# Mutating a nanobody against a CheY-like chemotaxis protein

The target is a CheY-like chemotaxis protein from Verrucomicrobiaceae.

Target sequence: MSDTPISAPSAHGGPLKVLVVDDGRSSADVLGLFFELEGHQVTVVYDGSSALEKVREVPPDLIVMDLNMPGLSGYETAGMIREMEGGGGIHLYALSGGLADVEGVKAREAGFDGFLPKPVVPDDLRALLAGLPV

Starting nanobody, numbered sequentially like the target: EVQLVESGGGLVQPGGSLRLSCTASGMDFDGNAMGWYRQAPGNQRELAATILGPDFKYYADSVKGRFTISRDKNTVYLQMNSLKPEDTAVYYCHLLARLEDGPFQSYWGQGTQVTVSS

Backbone model:
Amino acid sequence: MSDTPISAPSAHGGPLKVLVVDDGRSSADVLGLFFELEGHQVTVVYDGSSALEKVREVPPDLIVMDLNMPGLSGYETAGMIREMEGGGGIHLYALSGGLADVEGVKAREAGFDGFLPKPVVPDDLRALLAGLPV
Amino acid sequence: EVQLVESGGGLVQPGGSLRLSCTASGMDFDGNAMGWYRQAPGNQRELAATILGPDFKYYADSVKGRFTISRDKNTVYLQMNSLKPEDTAVYYCHLLARLEDGPFQSYWGQGTQVTVSS
Repeated sequence: MSDTPISAPSAHGGPLKVLVVDDGRSSADVLGLFFELEGHQVTVVYDGSSALEKVREVPPDLIVMDLNMPGLSGYETAGMIREMEGGGGIHLYALSGGLADVEGVKAREAGFDGFLPKPVVPDDLRALLAGLPV
Repeated sequence: EVQLVESGGGLVQPGGSLRLSCTASGMDFDGNAMGWYRQAPGNQRELAATILGPDFKYYADSVKGRFTISRDKNTVYLQMNSLKPEDTAVYYCHLLARLEDGPFQSYWGQGTQVTVSS
């Protein structure tokens, strides 16, 4: 069976719906600005409860979420998202300032697909976008 | 009310330099991106450079190594060196921001002409 070369191009291109979740308003807004400049549809919220609300309203394609937030942590929020109908299809990436190997394991157990250490730089975000599966 | 005031355009010979500046008012400094788009006659407006933070700068491939973007609070600068005829365009100051946790919106200056010719 021959593979056509265009089996994945539409799945790699085009605007994504991106949700940024970080209780640090300035850092959340900078991440939002980056994704907006890259041509995506961006929503920025500052806590887990607001994140859950936005996911219910319009399920995003990608979520980038801080692990350490007051109230609902990123771990708790990720678990709730994964239990939602369709939540398994959302690309979910954690932001962490802690030890990558320890927090990486806990993040994957909570349902995250990947992990970005803080401070986040443009090359890390571009690599994330380039590596997203369809 | 967001306002953008640009300056620094003009006529220059190939290989010359210009420095553009743009000051934004009616917006807080934090949580926004400022930059420059350009539009040559008959072309679509394209990004030249944008700064999101001190270590978060974004350049079009066509200007990398020749243009330098910088920012001091609400004023953004574009230092344009080694100018080429291909850089001839109207340069628009651009602010990308959200107001009061709303959606991100683009705000534009009126534009300043840069002409590179012998």

All structures and binding effects here are predictions, and none of these nanobodies has been made or measured.

Round 1. The starting nanobody, our first working design, receives Asn32Trp/Tyr58His/Leu96Met. Asn32 grazes target Leu33, Tyr58 lies against target Leu37 and Arg126 and hydrogen-bonds to Glu38, and Leu96 contacts target Leu33, Glu36 and Leu37. Predicted binding is much weaker, so the mutations are dropped. The variant has no reliable modelled position on the target; added bulk or a disturbed hydrogen bond could be responsible.

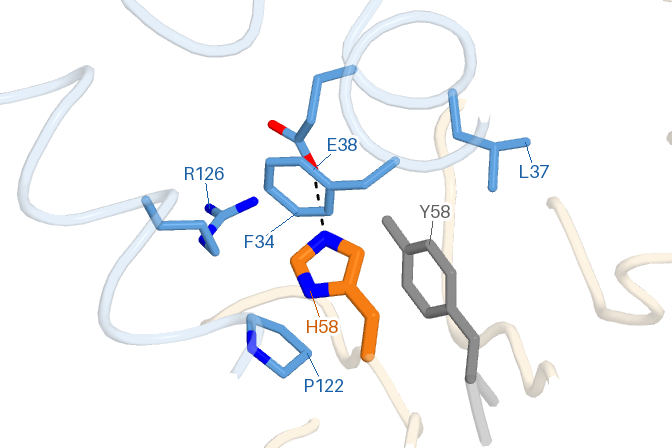
Tyr58His near target Leu37, Glu38 and Arg126, with the old side chain gray, the new one orange and target residues blue. Each close-up shows one of several predicted models, with close polar atoms joined by dashes; the text counts only contacts that most of the models share.

Round 2. Leu52Glu/Ala97Trp changes a CDR2 leucine resting on target Leu33, Phe34 and Leu37, and a CDR3 alanine with no lasting contact. The pair is expected to reduce affinity sharply and is set aside. New contacts are uncertain, but burying a carboxylate against this hydrophobic helix face is probably costly, and the tryptophan may add strain.

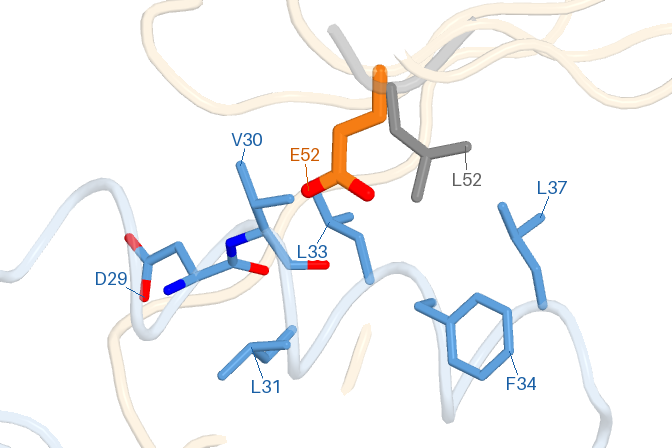
Leu52Glu, overlaid on the earlier pose, beside target Leu33, Phe34 and Leu37.

Round 3. Phe56Gly acts on a CDR2 ring that touches target Phe34, Val120, Val121, Pro122 and Leu125. Predicted binding is weaker, and Phe56 stays. The complex cannot be modelled with confidence, but this single mutation suggests that covering the hydrophobic patch matters. Glycine has no side chain to do so and may also loosen the loop.

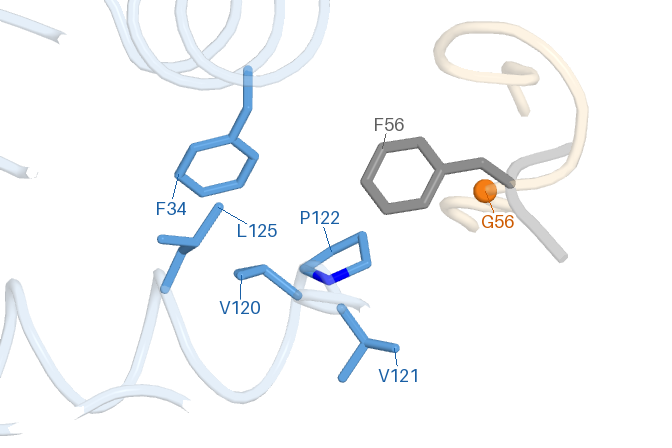
Phe56Gly with target Phe34, Val120, Val121, Pro122 and Leu125.

Round 4. In Tyr58His/Arg98Lys, the tyrosine bonded to target Glu38 changes along with CDR3's Arg98, which forms a salt bridge with target Asp29, touches Val44 and hydrogen-bonds to Tyr46. Affinity is expected to fall, and neither mutation is kept. No dependable pose emerges. Lysine preserves the charge, so the reach and hydrogen-bonding geometry of one or both original residues may matter.

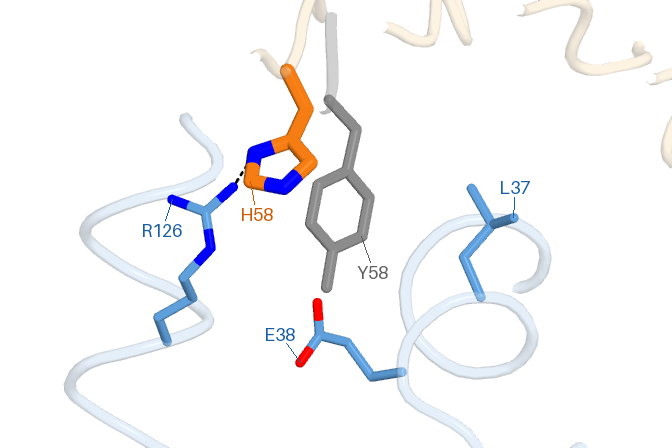
Tyr58His beside target Leu37, Glu38 and Arg126.

Round 5. Next comes Gly31Leu/Arg98Tyr/Asp101Gln. Gly31 in CDR1 brushes target Asp29 and Leu33, while Arg98 and Asp101 pair with target Asp29 and Arg25, respectively. The variant has weaker predicted binding and is discarded. Its placement is unclear, although neutral side chains cannot form those salt bridges, which plausibly contributes.

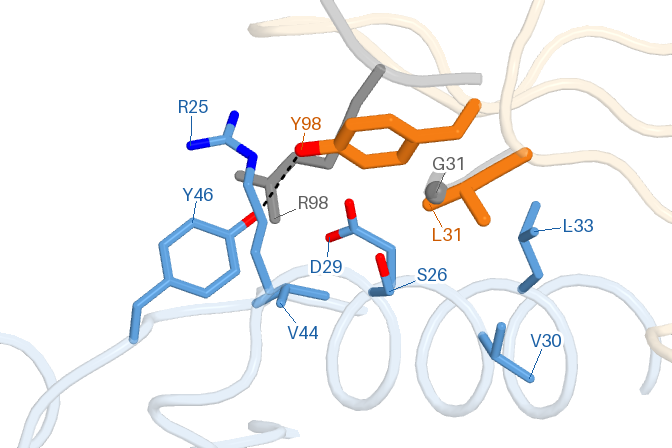
Arg98Tyr and Gly31Leu near target Arg25, Asp29, Leu33 and Tyr46.

Round 6. Leu52Phe/Arg98Asp/Phe104Tyr alters the leucine on the target's hydrophobic helix face, the arginine paired with target Asp29, and a CDR3 ring lying over target Gly32, Leu33, Glu36 and Val44. A large loss of affinity is predicted, so the working design stands. With no trustworthy pose, the cause is open: Asp98 may repel target Asp29, and Phe52 may crowd the helix.

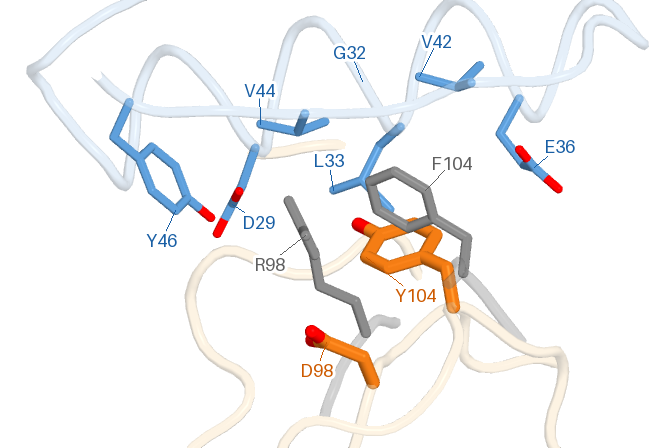
Phe104Tyr and Arg98Asp, superposed on the earlier pose, with target Asp29, Leu33, Glu36 and Tyr46.

Round 7. Gly31Asn adds a small polar side chain where glycine only skims target Asp29 and Leu33. Predicted binding is essentially unchanged, and the working design keeps glycine. Asparagine makes the same glancing contacts, suggesting that this edge of the interface has room for an amide but gains little from it here.

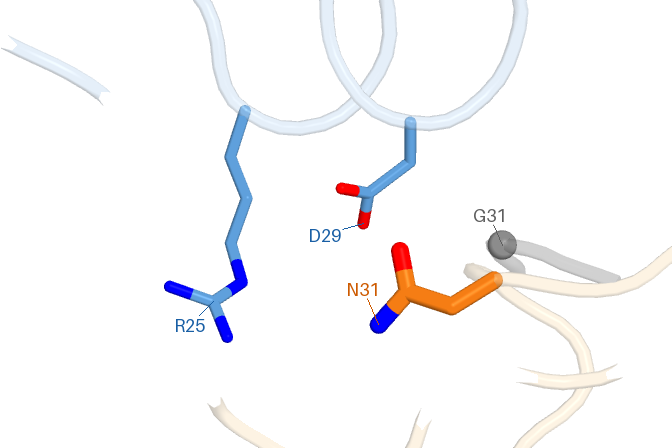
Gly31Asn near target Arg25 and Asp29, with the old binder overlaid on the new pose.

Round 8. Phe56Met/Phe104Leu replaces the rings that cover the target patches around Phe34 and Pro122, and around Gly32 and Val44. This is expected to reduce affinity, so both rings remain. The new contacts cannot be assigned reliably. Because both replacements are hydrophobic, the result suggests that at least one site also needs a broad, flat shape.

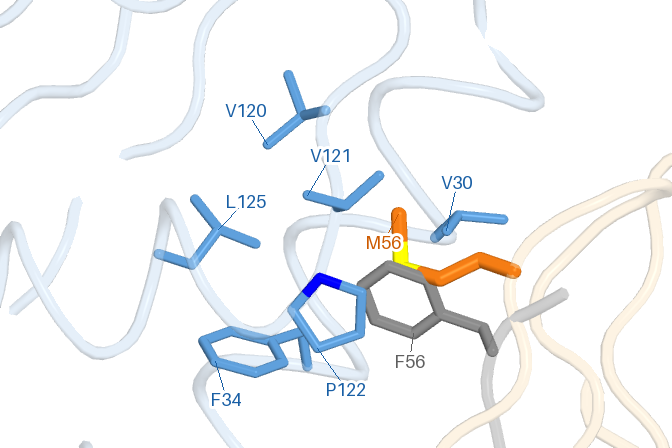
Phe56Met among target Val30, Phe34, Pro122 and Leu125.

Round 9. With Leu52Thr/Asp101Tyr, the residues changed are the leucine against target Leu33, Phe34 and Leu37 and the aspartate paired with target Arg25. Predicted binding is far weaker, and the pair is rejected. The binding geometry is unresolved. Shorter, more polar threonine may cover the helix poorly, while tyrosine gives up the salt bridge.

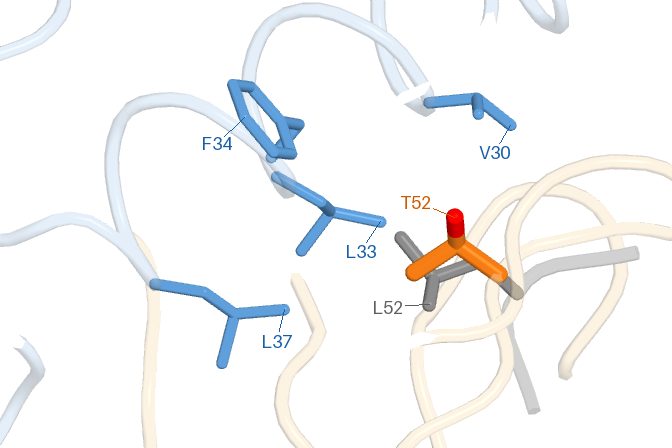
Leu52Thr facing target Val30, Leu33, Phe34 and Leu37.

Round 10. Ala33Tyr/Leu96Val enlarges the binder's Ala33, which touches the target's Leu33, and shortens Leu96, which meets target Leu33, Glu36 and Leu37. Expected affinity drops steeply, and neither mutation is adopted. No convincing complex is obtained. Tyrosine may not fit the alanine's space, and valine may fall short of the helix.

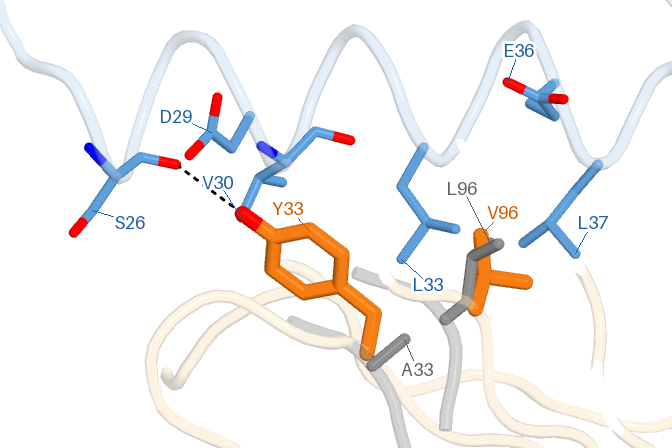
Ala33Tyr and Leu96Val near target Leu33, Glu36 and Leu37.

Round 11. Asn32Leu/Leu52Ser changes a residue in faint contact with target Leu33 and one seated on target Leu33, Phe34 and Leu37. Much weaker predicted binding leaves the working design as it is. Although the pose is uncertain, serine would probably leave nonpolar surface uncovered. Every variant at position 52 points toward leucine, but each carries other mutations too.

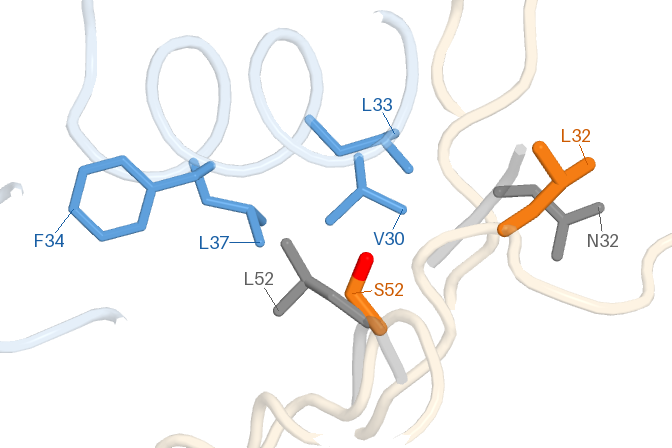
Leu52Ser and Asn32Leu, placed on the earlier pose, with target Val30, Leu33, Phe34 and Leu37.

Round 12. Leu96Ser/Arg98Ser/Phe104Leu reworks CDR3, where Leu96 and Phe104 both contact target Leu33 and Glu36, and Arg98 engages target Asp29 and Tyr46. The set is expected to reduce affinity greatly and is not retained. The variant cannot be placed confidently; shrinking these side chains together likely removes both packing and charge pairing.

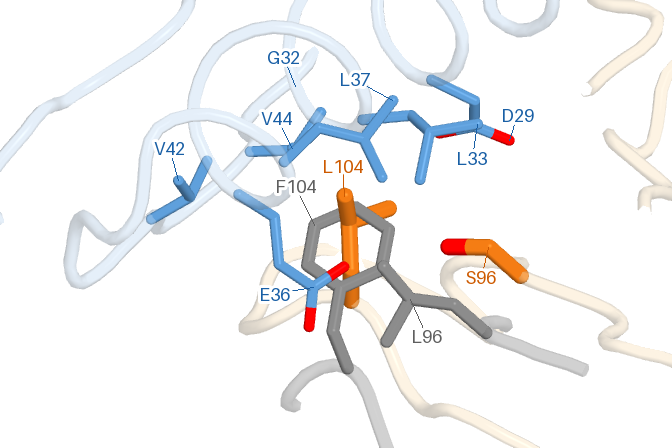
Phe104Leu and Leu96Ser beside target Gly32, Leu33, Glu36 and Leu37.

Round 13. Lys57Leu swaps a CDR2 lysine that has no consistent target contact. Predicted binding is stronger, and this becomes the working design. Leu57 only grazes target Pro122. Elsewhere, binder Arg45 and Trp108 now touch target Met1, while Tyr58 leaves target Leu37. These contacts do not clearly explain the gain, though leucine may help settle the segment carrying Phe56 and Tyr58.

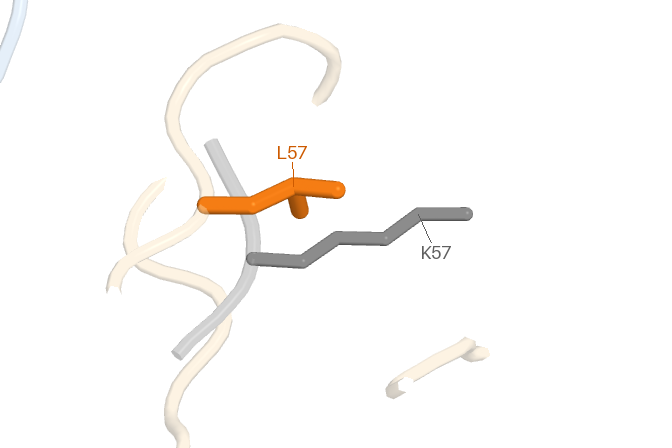
Lys57Leu, with no target residue near enough to be drawn.

Round 14. Phe56Tyr/Arg98Thr/Phe104Gly is applied to the Leu57 design. Here Phe56 covers the target patch that includes Val30, Phe34 and Pro122, Arg98 pairs with target Asp29, and Phe104 spans target Gly32, Leu33, Glu36, Val42 and Val44. Predicted affinity is far lower, so all are dropped. No credible pose is available. Losing the ring at 104 and the charge at 98 could account for this, leaving the effect of Tyr56 unknown.

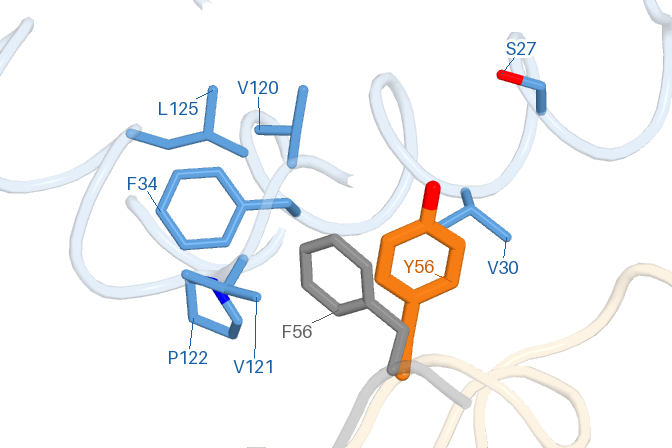
Phe56Tyr, overlaid on the earlier pose, near target Val30, Phe34, Pro122 and Leu125.

Round 15. Gly31Asn/Glu100Arg/Phe104Tyr involves the glycine skimming target Asp29 and Leu33, a glutamate without steady contact, and the ring reaching from the target helix to Val42 and Val44. The combination is expected to enhance affinity and is carried forward. Tyr104 keeps target Gly32, Leu33, Glu36 and Val42 but not Val44, Asn31 still touches lightly, and Arg100 finds no regular partner. Binder Thr50 gains contact with target Leu37, and Trp108 loses target Met1. Gly31Asn alone was neutral earlier, which hints that the charge reversal or the hydroxyl helps, but the contacts do not settle it.

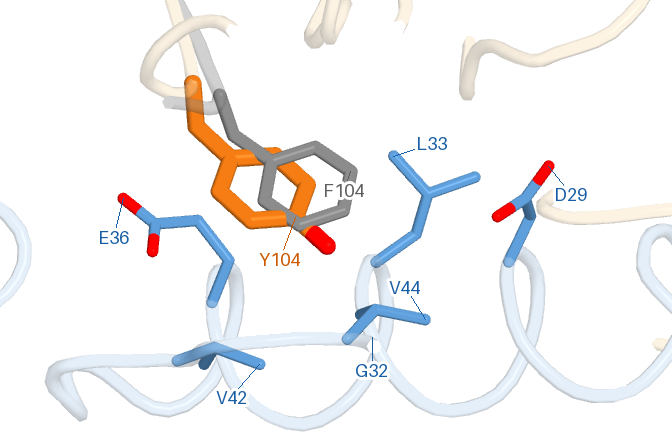
Phe104Tyr with target Gly32, Leu33, Glu36, Val42 and Val44.

Round 16. Pro54Asp/Gln105Leu changes a CDR2 and a CDR3 residue, neither in steady contact with the target. Stronger predicted binding brings both into the working design. The new residues also stay off the target, yet Asn31 gains a hydrogen bond to target Asp29 and binder Lys64 a salt bridge with target Asp123, while Thr50 loses target Leu37. The benefit may be indirect, through loop shape or binding angle, and cannot be assigned to either mutation.

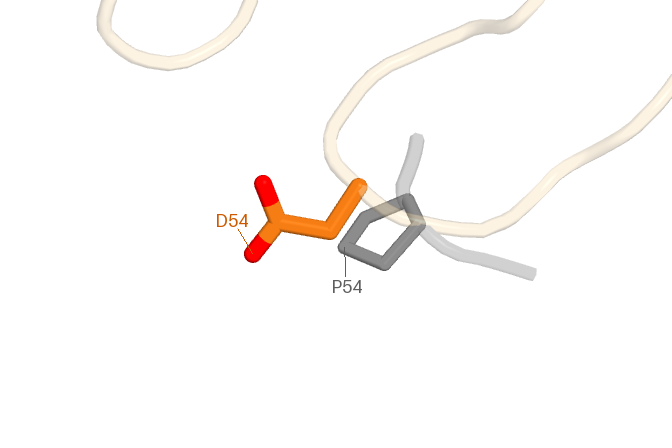
Pro54Asp, with no target residue within drawing distance.

Round 17. Tyr58Ala/Tyr104Val exchanges two tyrosines. Tyr58 now rests against target Phe34, Glu38, Pro122 and Arg126, hydrogen-bonding to Glu38, and Tyr104 covers target Gly32, Leu33, Glu36 and Val42. Predicted binding is much weaker, and the tyrosines stay. Ala58 reaches only target Pro122, and Val104 only target Glu36. Binder Tyr59 gains a backbone hydrogen bond to target Arg126, but binder Asp61, Leu96 and Arg98 lose their links to target Arg126, Glu36 and Tyr46, respectively. One or both rings probably support neighboring contacts as well as their own.

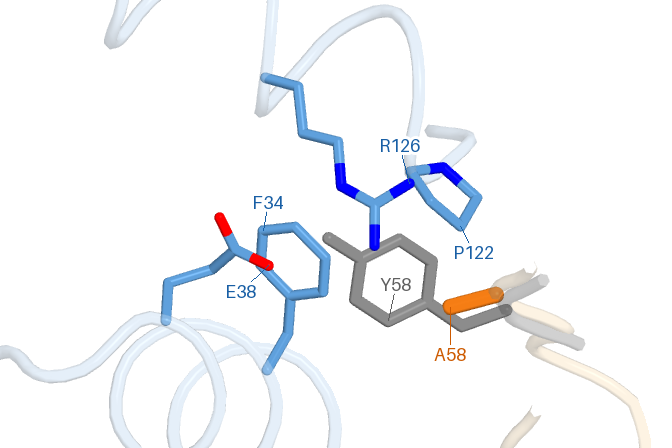
Tyr58Ala beside target Phe34, Glu38, Pro122 and Arg126.

Round 18. His94Asn/Tyr104His alters a histidine that just reaches target Leu37 and the tyrosine over target Gly32, Leu33, Glu36 and Val42. The pair is expected to reduce affinity substantially, so the working design is unchanged. Asn94 makes no steady contact, and His104 touches only target Glu36, with a hydrogen bond. Arg98 gains a salt bridge with target Glu36 and contact with Val44 but loses its bond to Tyr46, and Leu96 parts from target Glu36. The new polar links apparently cannot replace broad packing, though Asn94 may share the blame.

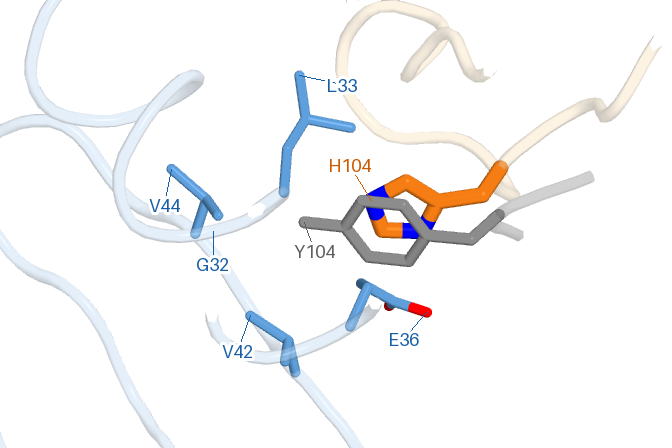
Tyr104His near target Gly32, Leu33, Glu36 and Val42.

The best design overall is that of round 16, carrying Gly31Asn/Pro54Asp/Lys57Leu/Glu100Arg/Phe104Tyr/Gln105Leu. Its predicted binding is far stronger than the starting nanobody's, and its interface is modelled with confidence.

Final sequence: EVQLVESGGGLVQPGGSLRLSCTASGMDFDNNAMGWYRQAPGNQRELAATILGDDFLYYADSVKGRFTISRDKNTVYLQMNSLKPEDTAVYYCHLLARLRDGPYLSYWGQGTQVTVSS

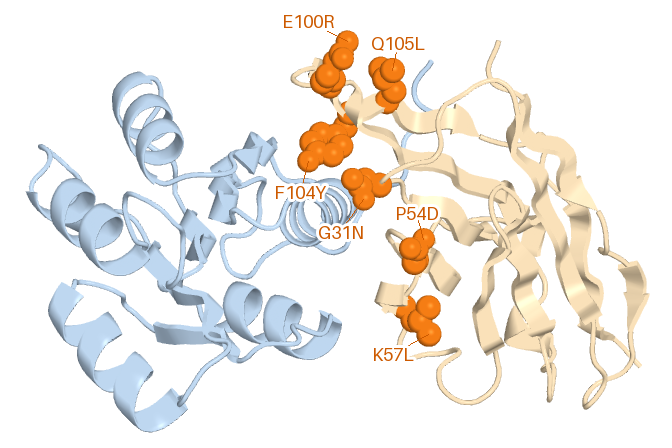
The final complex, with the target pale blue, the binder pale orange and side chains that differ from the start as orange spheres.

The predictions favor a binder that covers the target's hydrophobic helix face at Leu33, Phe34 and Leu37 with closely fitting side chains. Leucines at binder positions 52 and 96 lie on that helix, flanked by large rings: phenylalanine at 56 toward target Val121 and Pro122, tyrosine at 58 bonded to target Glu38, and tyrosine or phenylalanine at 104 over target Gly32. Of these, only Phe56 is tested alone, so the other preferences are inferred from combinations.

Around this core, the models favor complementary polar groups: Arg98 and Asn31 for target Asp29, and framework Asp61 and Lys64 for target Arg126 and Asp123. Predicted gains come with mutations mostly at or beyond the interface edge, with Leu57 the only one isolated. The changes to avoid are those that shrink the aromatic residues, put small or charged side chains on the hydrophobic face, or give up the arginine at 98.